# Designing a minibinder for a MarR family regulator

The target is a MarR family DNA-binding transcriptional regulator from Pseudomonadota, or possibly one domain of it.

Target sequence: MKSEQTTLIFRGVMALGRRLRAERPQGAPSLPAISILGTLRRLGPMPARRLATEERLQPQSLTRLIGDLESKGWIVRTRSEVDRREISIELTALGKAVFAEDMRARRIWLEHAIATTLTDAEQAALIDASEAMLKLSRL

Starting binder sequence: MKRKKLTPKQQEILTLLYPKGVERLAKEGGATPAKIAFAKRVAYALAESNDEEAVKEALKALS

Predicted complex (target, then binder):
Amino acid sequence: MKSEQTTLIFRGVMALGRRLRAERPQGAPSLPAISILGTLRRLGPMPARRLATEERLQPQSLTRLIGDLESKGWIVRTRSEVDRREISIELTALGKAVFAEDMRARRIWLEHAIATTLTDAEQAALIDASEAMLKLSRL
Amino acid sequence: MKRKKLTPKQQEILTLLYPKGVERLAKEGGATPAKIAFAKRVAYALAESNDEEAVKEALKALS
Repeated sequence: MKSEQTTLIFRGVMALGRRLRAERPQGAPSLPAISILGTLRRLGPMPARRLATEERLQPQSLTRLIGDLESKGWIVRTRSEVDRREISIELTALGKAVFAEDMRARRIWLEHAIATTLTDAEQAALIDASEAMLKLSRL
Repeated sequence: MKRKKLTPKQQEILTLLYPKGVERLAKEGGATPAKIAFAKRVAYALAESNDEEAVKEALKALS
């Protein structure tokens, strides 16, 4: 793959990501809070130490965020089934609904943008490329 | 954002969820109009979902 093609891929991903972030609903949770909810939605319950690693957050920042999310009822702390001394962080039904509502506005914008801006061929290519991007995101 | 009409059962659920969501924001201090609107949309989505277990859990979490 040529260097120019890698640069184009990087620019496209970053630019579209910035645009989707700008479509956040007003009154939505903070970006750090939404990121935690999204990680828990995608990966399931996990210990606080693993969540800090996944979010690339300092432990103090994660502790404050977790306390805030718990006070809102969006997550709960539970004992791990594997190690009963370890506390697992889990998304509540309310937390799932909060995350879904944050994503709804971006999804609506994206659906409209695709339908009005891209040809059928471009839409098919974008779908295929999206599968590749998800594969890369799991590394 | 215009939403589809709720059934009578879904409307009853929404009537239970709205006040609790707004009350929770008021306790935290700083319930802005934007945050209230977002919380109401979350309540609407839960009522629309027909997921009785999720609604039950959400009501408990907001209590």

Every structure here is computed rather than measured, as is every verdict on whether a replacement strengthens binding, weakens it or leaves it unchanged.

## Facing the target's Glu101, Lys72 and Ala93

What does Arg41→Tyr + Leu62→Phe do to the starting binder? It is predicted to weaken binding, so the start remains the working design. Arg41, on binder helix 2, forms a salt bridge with target Glu101, while Leu62, on helix 3, rests against target Leu94. Tyrosine cannot supply that positive charge, but the variant has no reliable modelled placement to reveal which change matters.

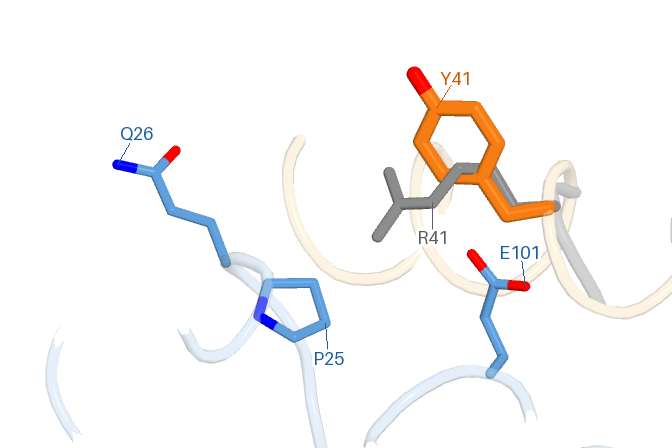
Arg41→Tyr near target Pro25, Gln26 and Glu101, with the old side chain in gray, the new one in orange and target residues in blue. Here and below, any dashes link polar atoms that lie close in one sampled model; the description keeps to bonds found in a majority of the models.

How does Arg24→Lys + Ala43→Met fare? Binding is predicted to strengthen, and this becomes the working design. On helix 1, Arg24 hydrogen-bonds to the backbone of target Ser71, whereas the lysine lies against target Lys72. On helix 2, methionine just reaches target Leu94, where alanine has no consistent partner. Either could contribute.

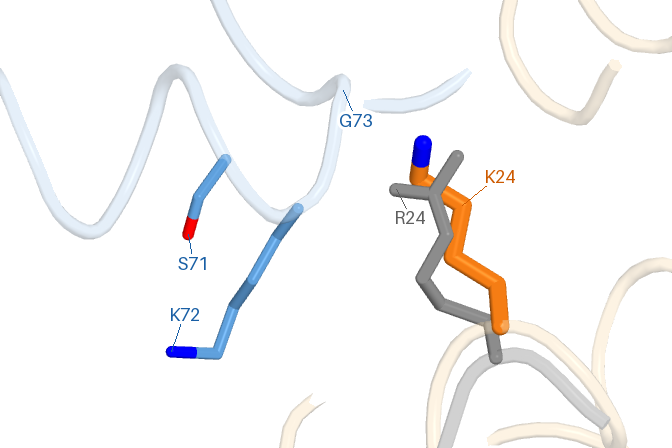
Arg24→Lys beside target Ser71, Lys72 and Gly73.

What about Ala34→Pro + Ala61→Arg? The pair is predicted to strengthen binding and is carried forward. Proline keeps alanine's contact with target Gln26 and may stiffen the beginning of helix 2. On helix 3, Ala61 only grazes target Gly73, while the longer arginine settles against both Gly73 and Thr92. This round cannot separate rigidity from reach.

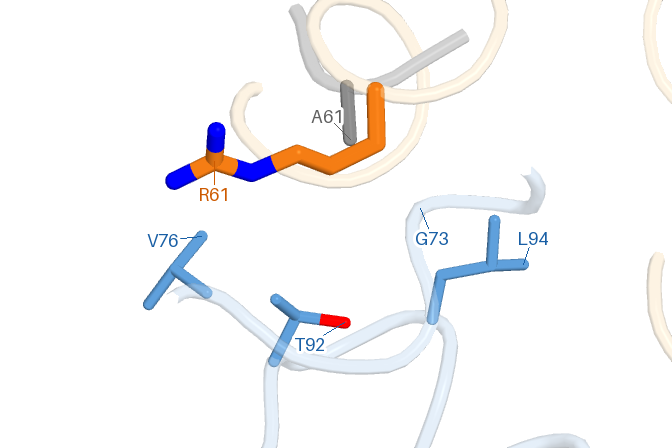
Ala61→Arg among target Gly73, Val76, Thr92 and Leu94.

What happens with Glu57→Asp alone? It is predicted to strengthen binding and joins the working design. Both of these helix 3 residues touch target Ala93 and hydrogen-bond to its backbone. Aspartate gives up contact with target Thr92, and binder Leu25 parts from target Trp74. Those losses do not explain the gain, though a shorter side chain may be less costly to hold in place.

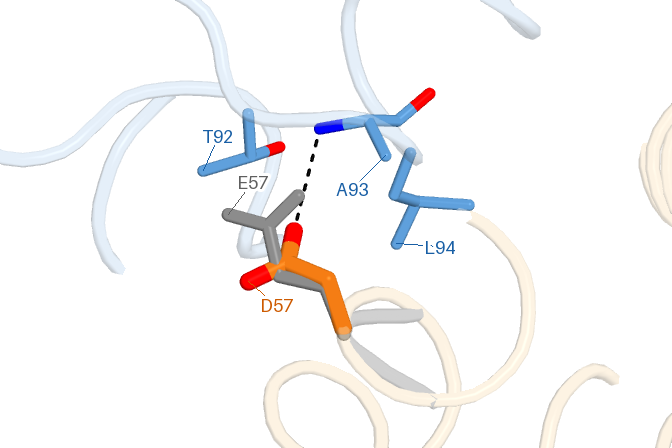
Glu57→Asp next to target Thr92, Ala93 and Leu94.

## Helix 2 and the two ends of the binder

Where does Pro34→Asn + Leu62→Ile lead? Predicted binding weakens sharply, and neither is kept. Asparagine still meets target Gln26, but isoleucine only skims target Leu94, and binder Phe38 loses target Asp102. Binder Leu25 regains target Trp74, while binder Glu28 pairs with target Lys72 but also nears the like-charged Asp68. Looser hydrophobic contact or lost proline rigidity could be responsible.

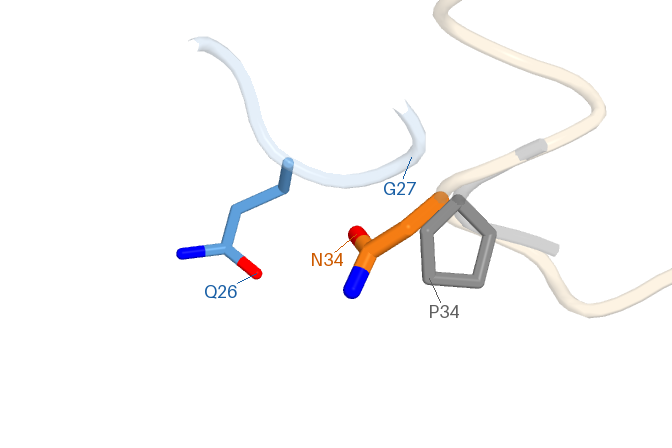
Pro34→Asn beside target Gln26 and Gly27.

How does the binder respond to Met1→Val + Phe38→Ile? The pair is predicted to weaken binding greatly and is dropped. Met1, in the binder's opening loop, touches target Ile108. Phe38, on helix 2, nestles between a target loop (Pro25, Gly27, Ala28, Pro29) and a target helix (Val98, Glu101, Asp102). Isoleucine may not span that space, although the variant cannot be placed with confidence.

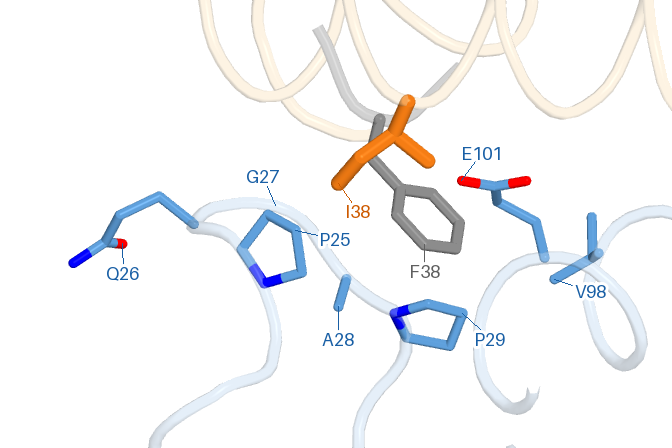
Phe38→Ile with target Pro25 through Pro29, Val98 and Glu101.

And Met1→Leu + Asp57→Glu? This is predicted to weaken binding, so the working design stands. Leucine preserves the contact with target Ile108. Glutamate recovers target Thr92, and binder Leu25 again meets target Trp74. The earlier single replacement at position 57 makes glutamate the likelier cause, and shows that extra contacts need not help.

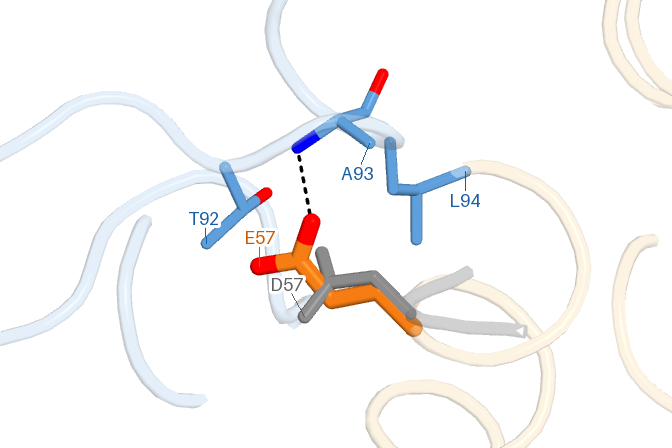
Asp57→Glu next to target Thr92, Ala93 and Leu94.

## Along binder helix 1

What is the effect of Lys24→Leu? Binding is predicted to weaken, and lysine stays. In the working design as now modelled, Lys24 both leans on target Lys72 and hydrogen-bonds to the backbone of target Ser71. Leucine keeps only the first, so the missing bond is a plausible cause. Binder Glu28 gains a salt bridge to target Lys72, perhaps offset by its approach to target Asp68.

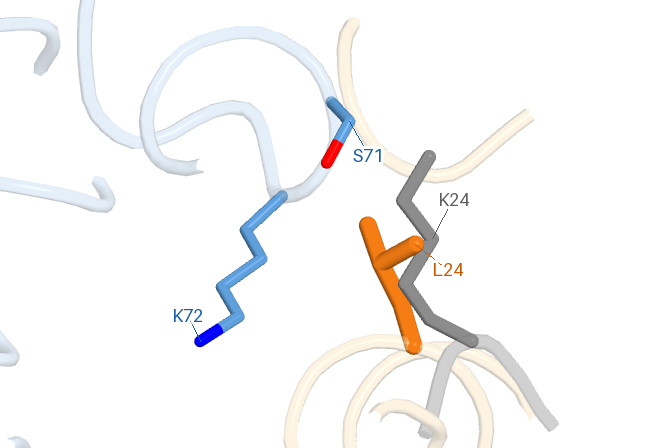
Lys24→Leu beside target Ser71 and Lys72.

What comes of Glu12→Lys + Ala26→Lys? Together they are predicted to strengthen binding, and both enter the working design. Neither helix 1 position holds a lasting contact with the target, before or after, though binder Glu28 gains a salt bridge to target Lys72. The benefit may be indirect, through overall charge or helix positioning; that bridge also appears in variants that fare worse.

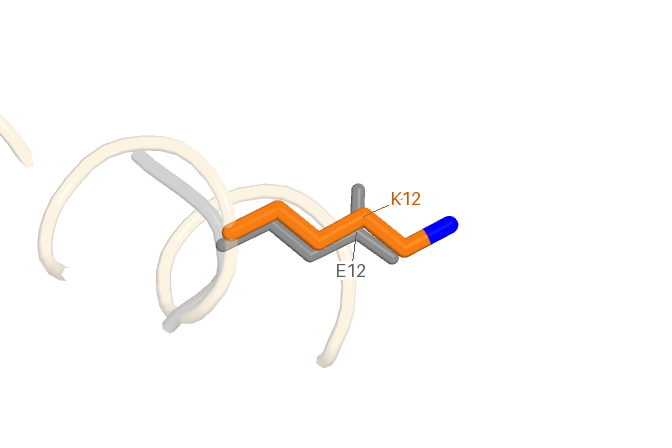
Glu12→Lys, with no target residue close enough to draw.

## Across the binder's contact face

How does Pro34→Val + Leu46→His turn out? It is predicted to weaken binding substantially and is set aside. In the working design, these helix 2 residues meet target Gln26 and Ala97, respectively. The variant has no dependable bound arrangement. Removing proline's constraint or putting a polar ring at a hydrophobic contact could each be costly.

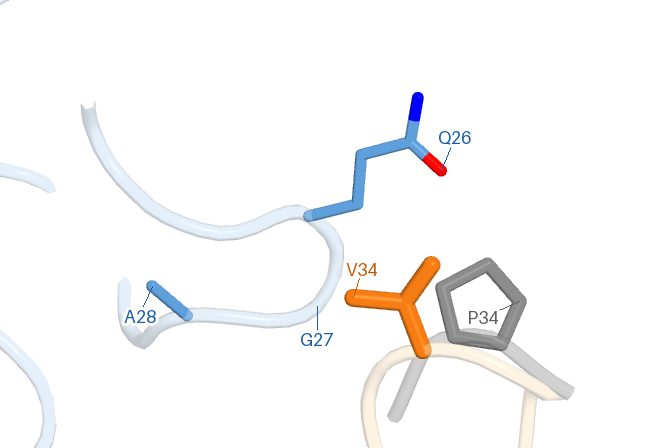
Pro34→Val laid onto the earlier design's pose, near target Gln26, Gly27 and Ala28.

What does Phe38→Trp + Arg41→Leu bring? Predicted binding is far weaker, so the working design is unchanged. Tryptophan may crowd phenylalanine's space between the target's loop and helix, and leucine cannot form the salt bridge to target Glu101. With the variant's placement uncertain, both explanations remain inferences.

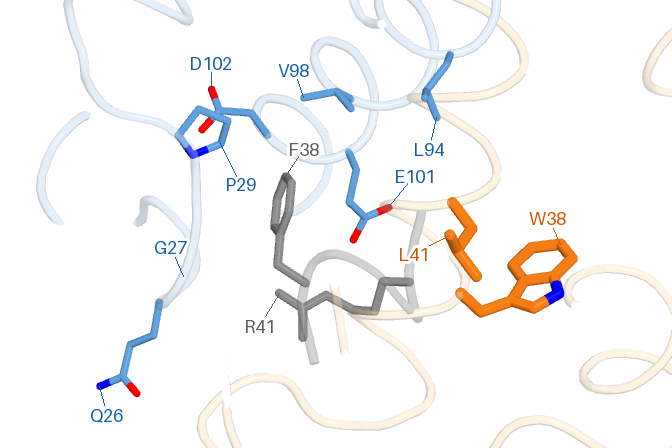
Phe38→Trp + Arg41→Leu laid onto the earlier design's pose, with target residues including Pro29, Val98 and Glu101.

How about Lys24→Leu + Arg61→Lys? The combination is predicted to weaken binding greatly and is not kept. Leu24 again lacks the bond to target Ser71, while Lys61 retains target Thr92 but trades Gly73 for Val76. Binder Glu28 swaps its salt bridge with target Lys72 for a hydrogen bond to Ser71. The drop exceeds that for Leu24 alone, which hints that Arg61 matters, though the working design has changed in between.

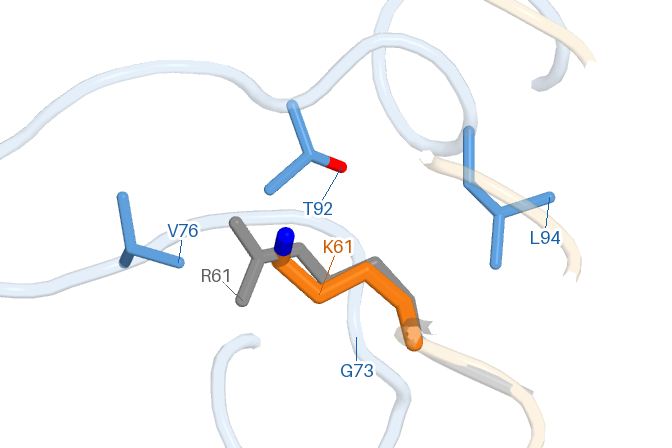
Arg61→Lys among target Gly73, Val76, Thr92 and Leu94.

What follows from Lys35→Thr + Ala54→Ile? Binding is predicted to weaken, and both are discarded. On helix 2, threonine maintains lysine's contact with target Gly27. On helix 3, isoleucine turns a glancing touch on target Ala93 into a fuller one. These contacts do not account for the decline.

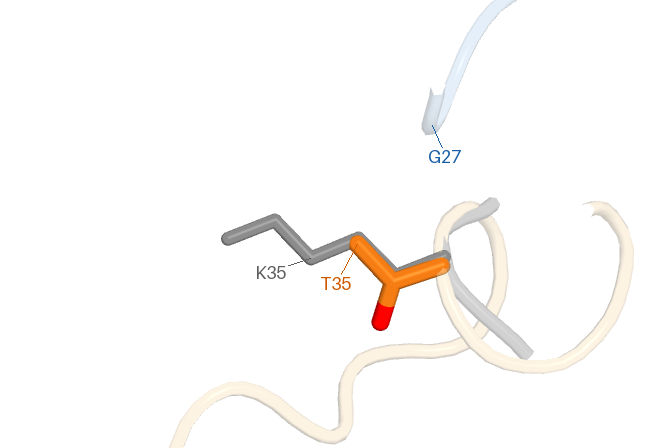
Lys35→Thr beside target Gly27.

## The middle of helix 2

What does Arg41→Met do by itself? It is predicted to weaken binding severely, so arginine remains. Methionine is also long and flexible, but has no charge to pair with target Glu101, and no convincing complex emerges. This isolated replacement is the clearest sign that Arg41 matters, probably through its salt bridge.

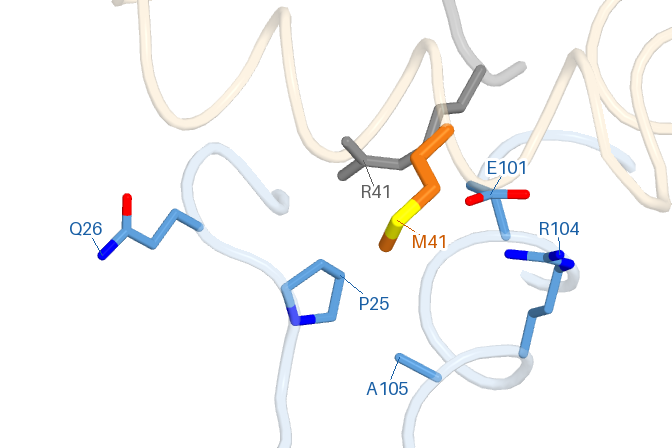
Arg41→Met laid onto the earlier design's pose, near target Pro25, Gln26, Glu101, Arg104 and Ala105.

Where does Phe38→Trp + Arg41→Asn leave the binder? Predicted binding weakens markedly, and the pair is dropped. Tryptophan occupies much of phenylalanine's site but loses target Pro25 and Asp102. Asparagine touches target Glu101 without a salt bridge, and the bridge from binder Glu28 to target Lys72 also disappears. Filling roughly the same site appears insufficient.

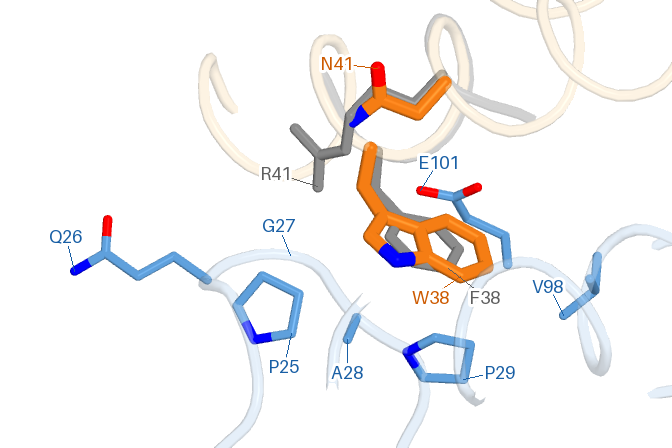
Phe38→Trp + Arg41→Asn with target Pro25 through Pro29, Val98 and Glu101.

How does Phe38→Leu + Asp57→Glu compare? It is predicted to weaken binding greatly, and the working design holds. The variant's contacts, including the bond to target Ala93, cannot be assigned reliably. Glutamate at position 57 carries a smaller penalty in earlier rounds, suggesting that leucine adds to the loss by poorly replacing a flat aromatic ring.

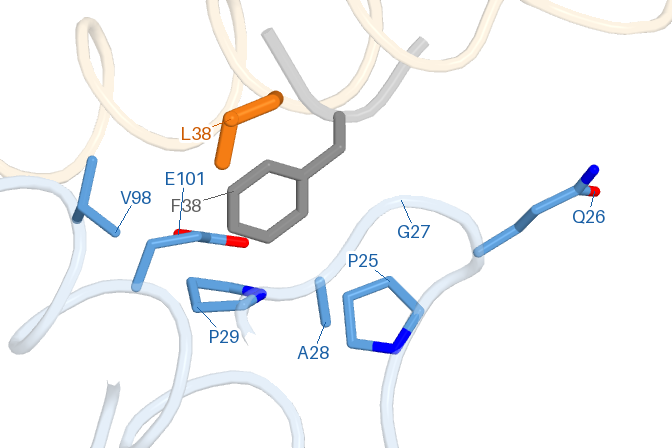
Phe38→Leu amid target Pro25 through Pro29, Val98 and Glu101.

What happens with Val42→Trp + Leu46→Met? Binding is predicted to weaken steeply, so neither is adopted. Binder Val42 fits against target Ala97, Val98 and Glu101, with Leu46 also meeting Ala97. Bulky tryptophan could push the helices apart, but there is no trustworthy complex to confirm it, and methionine may contribute.

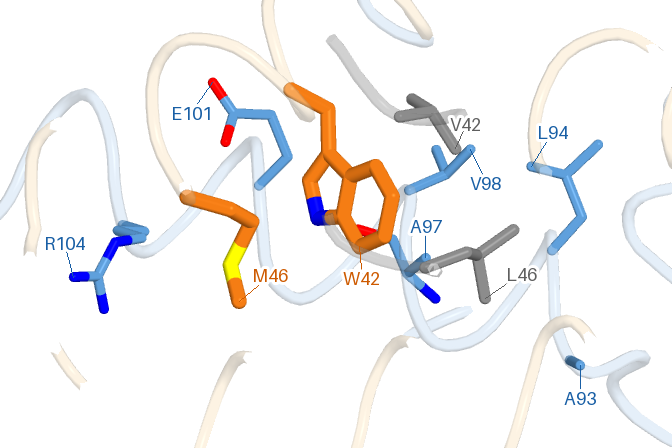
Val42→Trp + Leu46→Met facing target residues including Leu94, Ala97, Val98 and Glu101.

What about Phe38→Met + Ala58→Gln? The pair is predicted to weaken binding by a wide margin and is left behind. Methionine lacks the ring that sits between the target's loop and helix. Glutamine adds polar bulk on helix 3, where alanine brushes target Leu94. Either might explain why the variant finds no well-defined position.

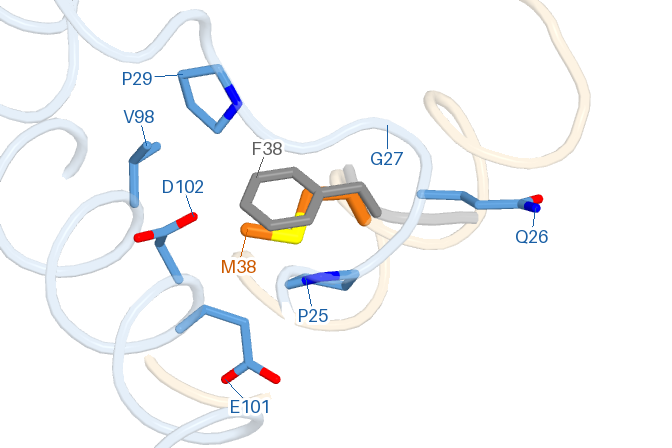
Phe38→Met near target residues including Pro25, Pro29, Val98 and Asp102.

And how does Phe38→Thr + Leu46→Asn fare? Predicted binding is much weaker, and the working design stays. Both replacements substitute polar side chains for hydrophobic ones, probably sacrificing close contact around target Pro29, Ala97 and Val98. The modelled placement is too uncertain to say more.

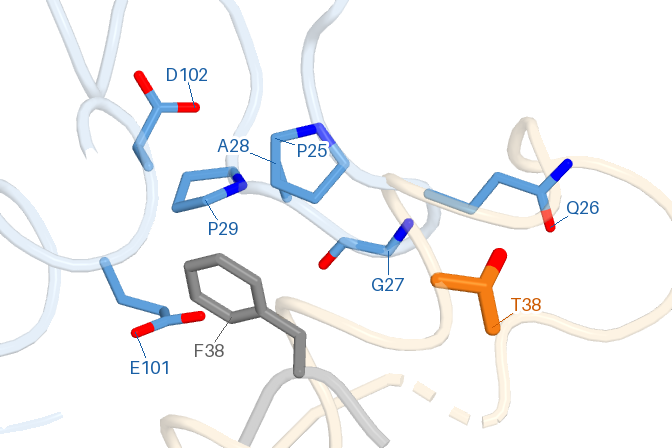
Phe38→Thr laid onto the earlier design's pose, with target Pro25 through Pro29, Glu101 and Asp102.

## The interface as a whole

The best design carries Glu12→Lys + Arg24→Lys + Ala26→Lys + Ala34→Pro + Ala43→Met + Glu57→Asp + Ala61→Arg. It is predicted to bind far more strongly than the start, with a confidently modelled interface.

Final binder sequence: MKRKKLTPKQQKILTLLYPKGVEKLKKEGGATPPKIAFAKRVMYALAESNDEEAVKDALKRLS

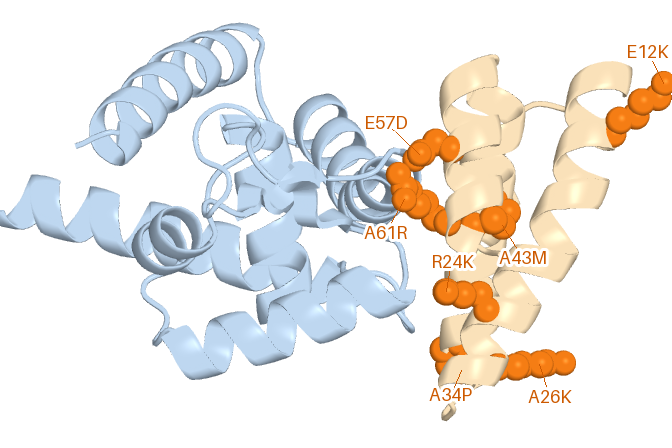
The final complex, with the target in pale blue, the binder in pale orange and side chains that differ from the start as orange spheres.

The predictions favor a binder centered on helix 2, with phenylalanine at position 38 between the target's Pro25–Pro29 loop and the helix bearing Val98, and arginine at 41 paired with target Glu101. Every variant lacking Phe38 fares much worse, although each carries a second replacement. Hydrophobic Val42, Leu46 and Leu62 extend the binder's contact over target Ala97 and Leu94, but none is tested alone.

Around that center, the predictions favor lysine at binder position 24 and aspartate at 57, which hydrogen-bond to the target backbone at Ser71 and Ala93. The binder's Pro34 and Arg61, against target loops, are supported as a pair, as are its Lys12 and Lys26 outside the contact surface. The changes to avoid, on this computed evidence, are removing the charge at 41, putting leucine at 24 and lengthening aspartate to glutamate at 57, along with the less firmly isolated ones: reshaping the side chain at 38, adding bulk at 42 and making 46 polar.